Tuning an antibody against a Helicobacter DUF2018 protein

The surface this antibody covers on the DUF2018 domain-containing protein from Helicobacter is mostly helical. It includes a hydrophobic patch, several glutamates and a short loop at the end of the chain.

Target sequence: MWENKEDELDMFYGSPTDKWKDVIFNASRTLASKELDRLLEELALYELLFEEIECNVDLREFYYKVKNESSELKKRLEENKQSIALESTSKILSENE

Starting antibody Fv: VH: EVQLVQSGAEVKKPGESLKISCKGSGYKFNVYFIGWVRQMPGKGLEWMGIIFPAFDYIRYSPSFQGQVTISADKSITTAYLQWSSLKASDTAMYYCARLRFHGGSLTMDLWGQGTLVTVSS VL: DIVMTQTPLSSPVTLGQPASISCRSSQSLFSIRGYNAVSWLQQRPGQPPRLLIYEASNRFSGVPDRFSGSGAGTDFTLKISRVEAEDVGVYYCMQSLQYPFTFGGGTKVEIK

Predicted complex (target, then binder):
């Protein structure tokens, strides 16, 4: 539910993920590096977890199902991406609080 | 001082429009979430929806989708809750609250004083 | 939606004695990131709510140490070790694991 609400102080446009990319690109090297490291480590932890529990689900087939066969899963994937982007943005922009 | 200050009490008739406000000060308002919570007389708390002002990202509770409009004006660090046509059943106390990540979860750590809305003929 | 069920609905307590409030969720509130997405709020008479506990057991800044939270998964408890007069009010649990966020029905603590 995005509305185009432009004003003099609105520096961000597009979806939460598009705006998150702008935040990363314009953040200080230190803040951006810290957040990118956190995201990489979390992804690596999920991969390690799947190995440890011997998950045999084919992620490529699941991705295809999400993108092409289930409007509900597709919507949830997008919502999850937006939530991750908002959390990441909040951490970067509120750092000096 | 870090605070959320809401607009004053409102007495309205059914069918009238209303926009109440929640102004944040003392912190970087635009990069924290603002949630709206309804409390009907003598009842508990109900989640209405959330806004992230910096992104103009708005999400409603399904129960309130289409019933209210949540918005913000970043230039004056103010969030709004708005009805186009009030009903008697909208009589309630309305709170705004800041949500931020404490650890890994969003948590309501700062609350406005509330705005009492009374709708009666 | 995740249903949050609080018991008791009312807890009359003798001043200086403990109080215990239960909150149960219709599904697990444990995040694989290692926390339970449950917070506890206090609403004194005529006042807005205020945060007491976040992530099930962490006391928010400025909250007296007589308040403690515990629990995991679907069962959570707020305890007040020695109830004081200013603890009168309604206590709510809230989950923030899954949207929409939801509240328990509230537990009224009062001095008998």
């Amino acid at each position: 539910m995005w509305e185009n609400k432009e004003d003099e102080l609105d520096m961000f446009y597009g979806s939460p993920t598009d705006k998150w990319k702008d935040v990363i690109f314009n953040a200080s090297r230190t803040l951006a590096s810290k957040e990118l490291d956190r995201l990489l480590e979390e992804l690596a932890l999920y991969e390690l977890l799947f190995e440890e529990i011997e998950c045999n689900v084919d992620l490529r087939e699941f991705y295809y199902k999400v993108k092409n066969e289930s409007s509900e899963l597709k919507k949830r994937l997008e919502e999850n991406k937006q939530s991750i982007a908002l959390e990441s943005t909040s951490k970067i922009l509120s750092e000096n609080e | 001082e870090v605070q959320l200050v809401q607009s004053g009490a409102e007495v309205k008739k059914p069918g009238e429009s209303l926009k109440i406000s929640c102004k944040g000060s003392g912190y970087k308002f635009n990069v924290y979430f603002i949630g709206w919570v309804r409390q009907m007389p003598g009842k508990g708390l109900e989640w209405m929806g959330i806004i992230f002002p910096a992104f103009d990202y708005i999400r409603y509770s399904p129960s309130f989708q289409g019933q209210v409009t949540i918005s913000a004006d970043k230039s004056i660090t103010t969030a709004y809750l708005q009805w186009s046509s009030l009903k008697a059943s909208d009589t309630a106390m309305y709170y705004c609250a800041r949500l931020r990540f404490h650890g890994g979860s969003l948590t309501m750590d700062l609350w406005g004083q509330g705005t009492l809305v009374t709708v009666s003929s | 939606d995740i249903v949050m069920t609080q018991t008791p609905l009312s807890s009359p307590v003798t001043l200086g004695q403990p109080a215990s409030i239960s909150c149960r969720s219709s599904q697990s509130l444990f995040s694989i990131r290692g926390y339970n997405a449950v917070s506890w709020l206090q609403q004194r008479p005529g006042q807005p709510p205020r945060l007491l506990i976040y992530e099930a057991s962490n006391r928010f800044s400025g909250v007296p140490d007589r308040f403690s939270g515990s629990g995991a998964g679907t069962d959570f408890t707020l305890k007040i070790s020695r109830v004081e007069a200013e603890d009168v009010g309604v206590y709510y649990c809230m989950q923030s694991l899954q949207y929409p966020f939801t509240f328990g029905g509230g537990t009224k603590v009062e001095i008998k």

Antibody residues are marked HC for heavy chain or LC for light chain, and unmarked residues belong to the target. Numbering is sequential along each chain. All structures and effects come from computer modelling of the interface, and none has been confirmed by experiment. Each step edits the working design, the best so far, and is compared with it.

Step 1. LC Arg33 forms salt bridges with the target's Glu42 and Glu87. What happens when LC R33E reverses its charge?

Prediction: The effect is strongly negative, and the edit is dropped. The antibody can no longer be placed reliably on the target. A glutamate facing two other glutamates probably turns attraction into repulsion.

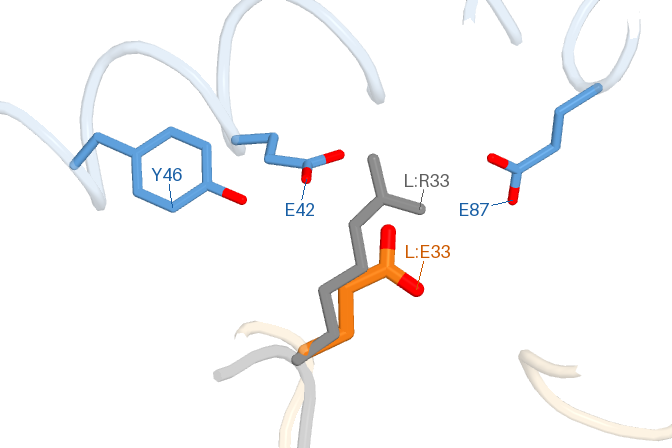
LC R33E, overlaid on the earlier pose near Glu42, Tyr46 and Glu87, with the old side chain gray, the new one orange and target residues blue. These views use one predicted model apiece and draw its polar contacts as dashes; the text follows the consensus of the predictions, so the two can differ.

Step 2. HC Tyr32 rests against Ser94. How does the smaller ring of HC Y32H fare?

Prediction: The edit is predicted to improve binding and joins the working design. The pose shifts, HC His32 hydrogen-bonds to Glu97, and HC Val31 gains a backbone hydrogen bond to Ser90. Histidine seems to offer a well-placed donor to the target's acidic end.

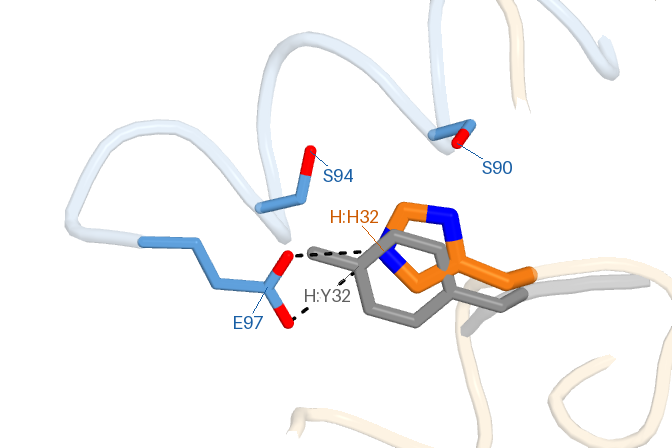
HC Y32H with Ser90, Ser94 and Glu97.

Step 3. HC Phe55 lies against Pro16, Lys19, Val23, Leu86 and Thr89, with a backbone hydrogen bond to Lys19. What does HC F55L do?

Prediction: It is predicted to impair binding, so phenylalanine stays. Leucine retains only Lys19 and Thr89 as partners. HC Asp56 gains a salt bridge to Lys19, but HC Val31 loses its bond to Ser90. Though hydrophobic, leucine is probably too small to span this patch.

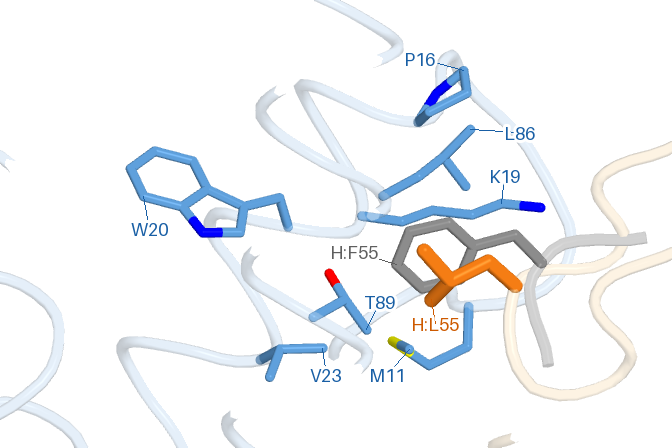
HC F55L among Pro16, Lys19, Val23, Leu86 and Thr89.

Step 4. HC Phe101 touches Glu87 and Ser90, while LC Arg33 pairs with Glu42 and Glu87. What comes of making HC F101Y and LC R33K together?

Prediction: The pair is predicted to be advantageous, and both edits are carried forward. HC Tyr101 touches Glu87, LC Lys33 keeps only the Glu42 bridge, and LC Ile32 loses contact with Leu49. These sparser contacts do not explain the gain, and neither edit can be credited alone.

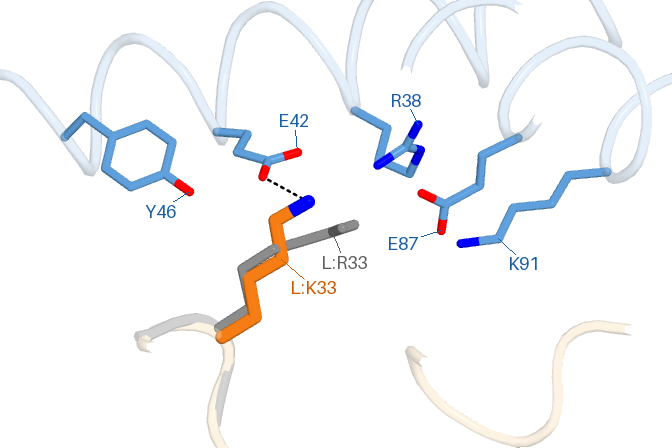
LC R33K with Arg38, Glu42, Tyr46 and Glu87.

Step 5. HC Lys28 hydrogen-bonds to the backbone of Leu93 and meets Glu97 through packing and a backbone hydrogen bond. What is the effect of HC K28R?

Prediction: The effect is negative, and lysine remains. Arginine has the same charge and makes the same contacts, so the reason is unclear.

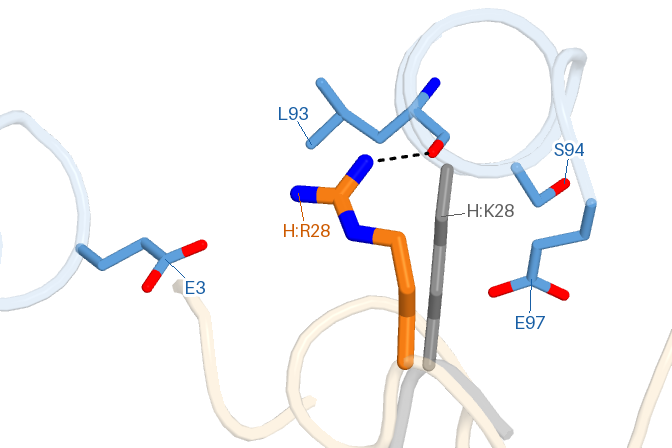
HC K28R beside Leu93, Ser94 and Glu97.

Step 6. HC Val31 sits against Leu93 and Ser94, with a backbone hydrogen bond to Ser90. How does the interface respond to HC V31W?

Prediction: Tryptophan is predicted to diminish binding sharply and is set aside. It touches Phe12 and Leu93, but the pose shifts and the Ser90 bond disappears, as do the bonds from HC Lys28 to Leu93 and HC His32 to Glu97. LC Lys33 also ends up near the like-charged Arg38. The bulky ring likely pushes the loop out of position.

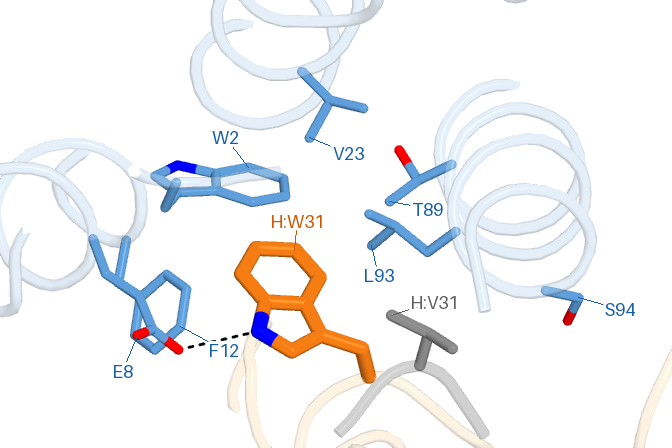
HC V31W with Phe12, Leu93 and Ser94.

Step 7. HC Phe33 contacts Leu86. What follows when HC F33G removes the side chain?

Prediction: The edit is predicted to be very damaging and is not kept. Glycine makes no lasting contact, and the antibody shifts. HC Tyr101 reaches Leu86 and LC Lys33 reaches Glu87, but HC Phe52 leaves Thr89 and Ser90, and HC Phe55 loses its bond to Lys19. The ring may brace its neighbours as well as cover Leu86.

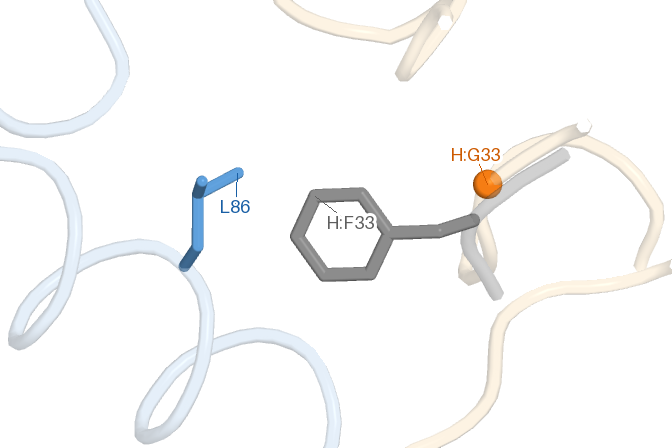
HC F33G next to Leu86.

Step 8. In the working design, HC Phe55 covers Pro16, Lys19, Trp20, Val23, Leu86 and Thr89. How does HC F55R compare?

Prediction: Arginine is predicted to impair binding severely, so the working design stands. No dependable pose emerges. A plausible cause is the cost of burying a positive charge in a mostly hydrophobic patch beside Lys19.

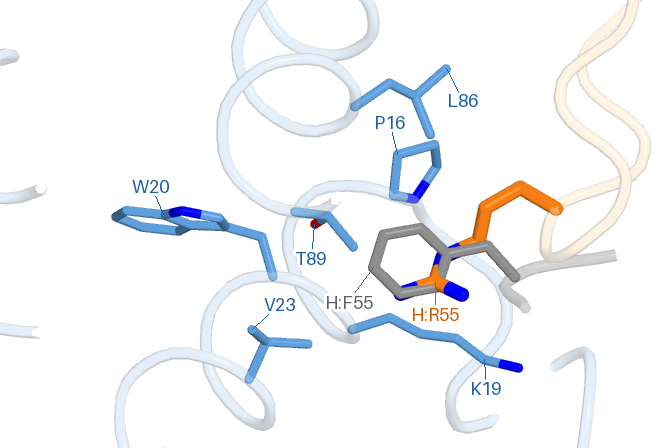
HC F55R with Pro16, Lys19, Trp20, Val23, Leu86 and Thr89.

Step 9. HC V31L adds one carbon to the valine that meets Ser90, Leu93 and Ser94. What does that change?

Prediction: The effect is strongly negative, and the edit is discarded. Leucine touches only Leu93, without the Ser90 bond. HC Tyr101 gains contact with Ser90, but HC Phe52 loses it, and HC Lys28 loses its bond to Leu93. Taken with tryptophan, this suggests that space here is tight.

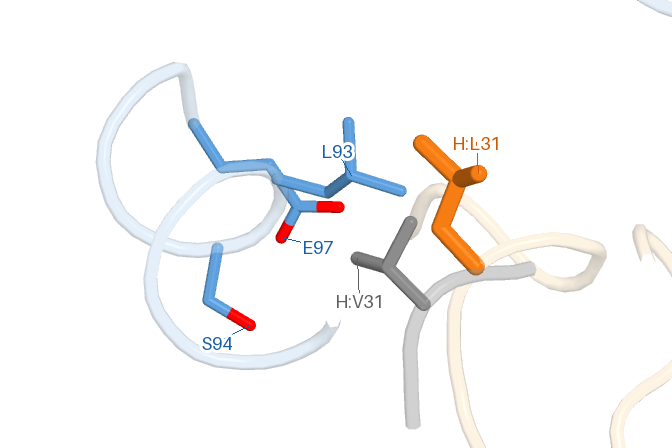
HC V31L near Leu93, Ser94 and Glu97.

Step 10. HC His32 hydrogen-bonds to Glu97. Now that other positions have changed, what does the reversion HC H32Y do?

Prediction: Reverting is predicted to diminish binding, so histidine is retained. Tyrosine returns to Ser94 and gives up Glu97, while HC Tyr101 picks up Ser90. This supports the idea that the Glu97 bond underlies histidine's advantage.

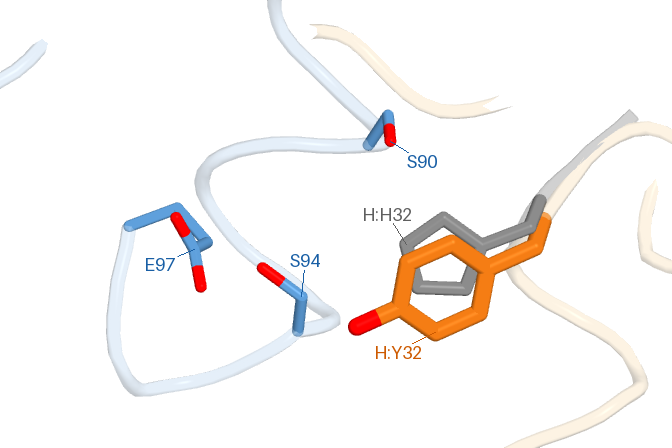
HC H32Y with Ser90, Ser94 and Glu97.

Step 11. HC Val31 meets Ser90, Leu93 and Ser94, and HC Phe55 covers the patch around Trp20 and Leu86. How do HC V31L and HC F55L behave in combination?

Prediction: Together they are predicted to be highly damaging, and neither is adopted. The modelled placement is too uncertain to read contacts from. Each edit is unfavorable alone, and nothing suggests that one compensates for the other.

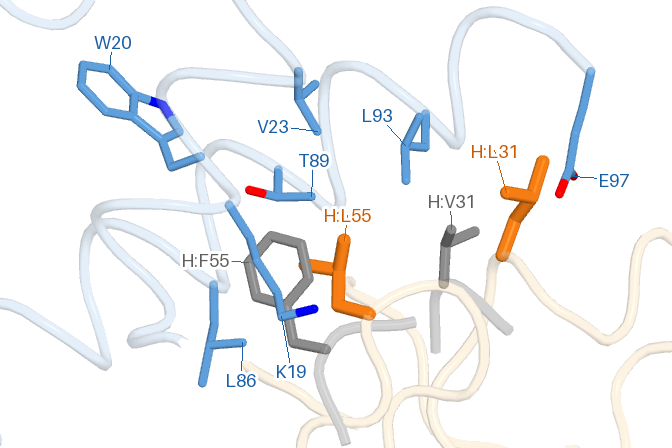
HC V31L and HC F55L with Lys19, Trp20, Leu86, Thr89 and Leu93.

Step 12. HC V31A leaves just a methyl group where valine touches Leu93 and Ser94 and bonds to Ser90. What is the result?

Prediction: Alanine is predicted to boost binding and enters the working design. It preserves all of those contacts, and HC Tyr101 gains Ser90. That gain also appears with unfavorable edits, so it is unlikely to be the whole reason. More probably, a small side chain lets the loop settle against the helix where leucine and tryptophan crowd it.

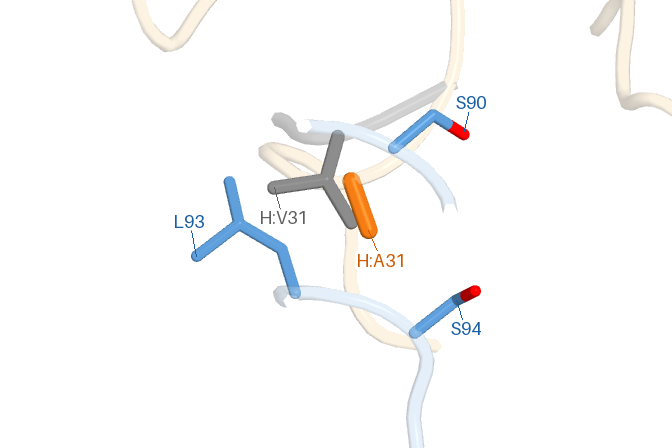
HC V31A beside Ser90, Leu93 and Ser94.

Step 13. HC Tyr27 only grazes Glu97, and HC Asn30 lightly brushes Leu93. What happens with HC Y27K and HC N30D together?

Prediction: Their joint effect is negative, and both are left out. HC Lys27 has no stable contact, and HC Asp30 stays at the fringe of Leu93. HC Lys28 gains Ser94 but loses its backbone bond to Glu97, which also loses its hydrogen bond with HC His32 and its salt bridge with HC Arg100. The pair may reshape the loop, though their separate roles are unknown.

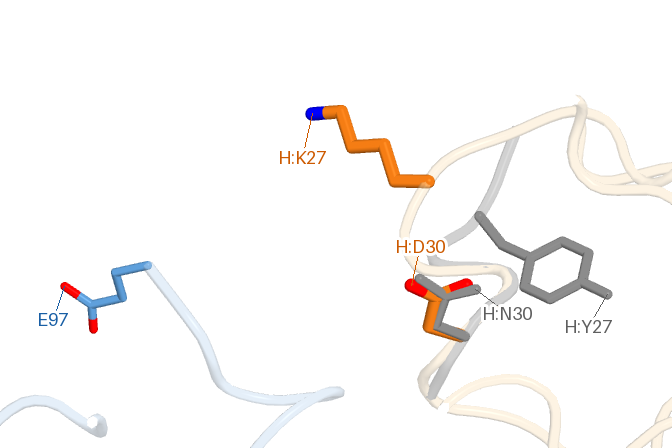
HC Y27K and HC N30D with Glu97.

Step 14. HC Lys28 now hydrogen-bonds to the backbone of Glu95 and still holds Glu97. How does HC K28R fare with HC Ala31 in place?

Prediction: The edit is predicted to be tolerated, with essentially no change, so lysine stays. Arginine keeps these contacts and adds a hydrogen bond to the Leu93 backbone. The contrast with step 5 suggests that an edit's effect depends on its neighbours, although arginine brings no advantage in either setting.

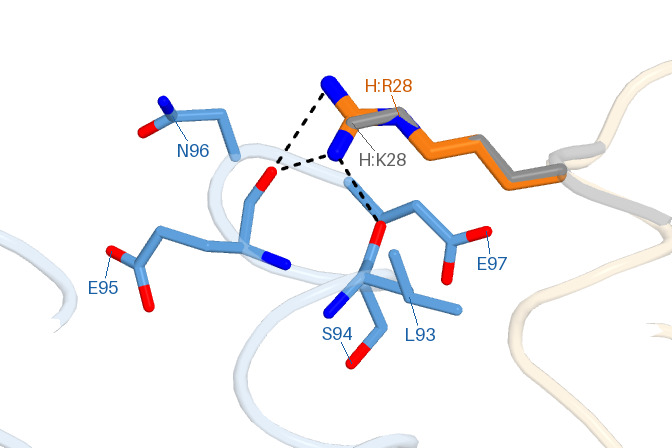
HC K28R with Leu93, Glu95 and Glu97.

Step 15. HC Phe55 spans Pro16, Lys19, Trp20, Val23, Leu86 and Thr89. What does exchanging its ring through HC F55H do?

Prediction: The exchange is predicted to impair binding and is not carried forward. Histidine hydrogen-bonds to Thr89 but loses Trp20, Val23 and the backbone bond to Lys19. The new polar bond apparently cannot repay the lost hydrophobic coverage.

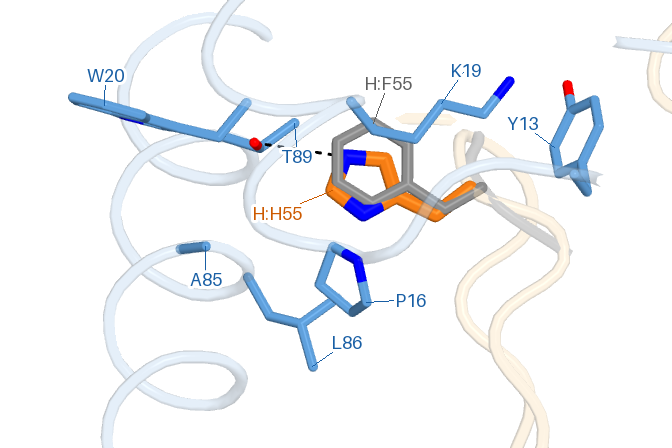
HC F55H among Pro16, Lys19, Trp20, Leu86 and Thr89.

The best design overall carries HC V31A, HC Y32H, HC F101Y and LC R33K. Together these edits are predicted to improve binding greatly over the start, with a confidently modelled interface.

Final sequence: VH: EVQLVQSGAEVKKPGESLKISCKGSGYKFNAHFIGWVRQMPGKGLEWMGIIFPAFDYIRYSPSFQGQVTISADKSITTAYLQWSSLKASDTAMYYCARLRYHGGSLTMDLWGQGTLVTVSS VL: DIVMTQTPLSSPVTLGQPASISCRSSQSLFSIKGYNAVSWLQQRPGQPPRLLIYEASNRFSGVPDRFSGSGAGTDFTLKISRVEAEDVGVYYCMQSLQYPFTFGGGTKVEIK

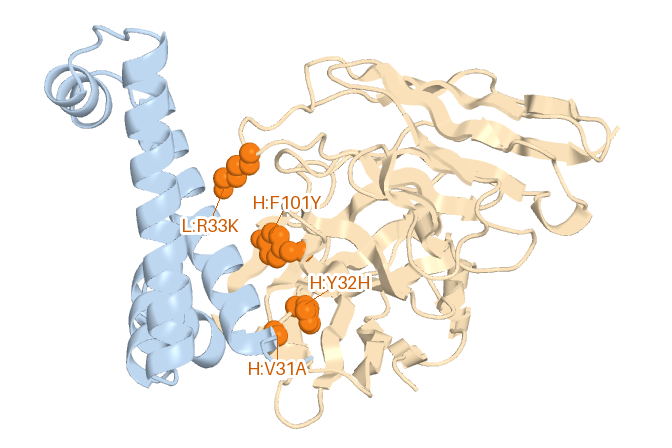
The whole final complex, with the target pale blue, the antibody pale orange and side chains that differ from the start as orange spheres.

For this target, the predictions favor aromatic, hydrophobic cover around Leu86. Phenylalanine at HC 55 reaches across to Trp20 and Val23, and HC Phe33 covers Leu86 alongside HC Phe52 and HC Tyr57, both untested by edits. Against Ser90, Leu93 and Ser94, HC 31 does best when small, as alanine. At the chain's end, Glu97 is best served by histidine at HC 32, accompanied by HC Lys28 and HC Arg100. LC 33 suits a positive side chain facing Glu42, much as the unedited HC Arg59 faces Glu79. Lysine at LC 33 and tyrosine at HC 101 are supported only as a pair.

The predictions disfavor a negative charge at LC 33, extra bulk at HC 31, removal of the ring at HC 33, and smaller or charged replacements at HC 55. They also urge care at HC 27 and HC 30, where editing residues with little direct contact appears to loosen the hold on Glu97.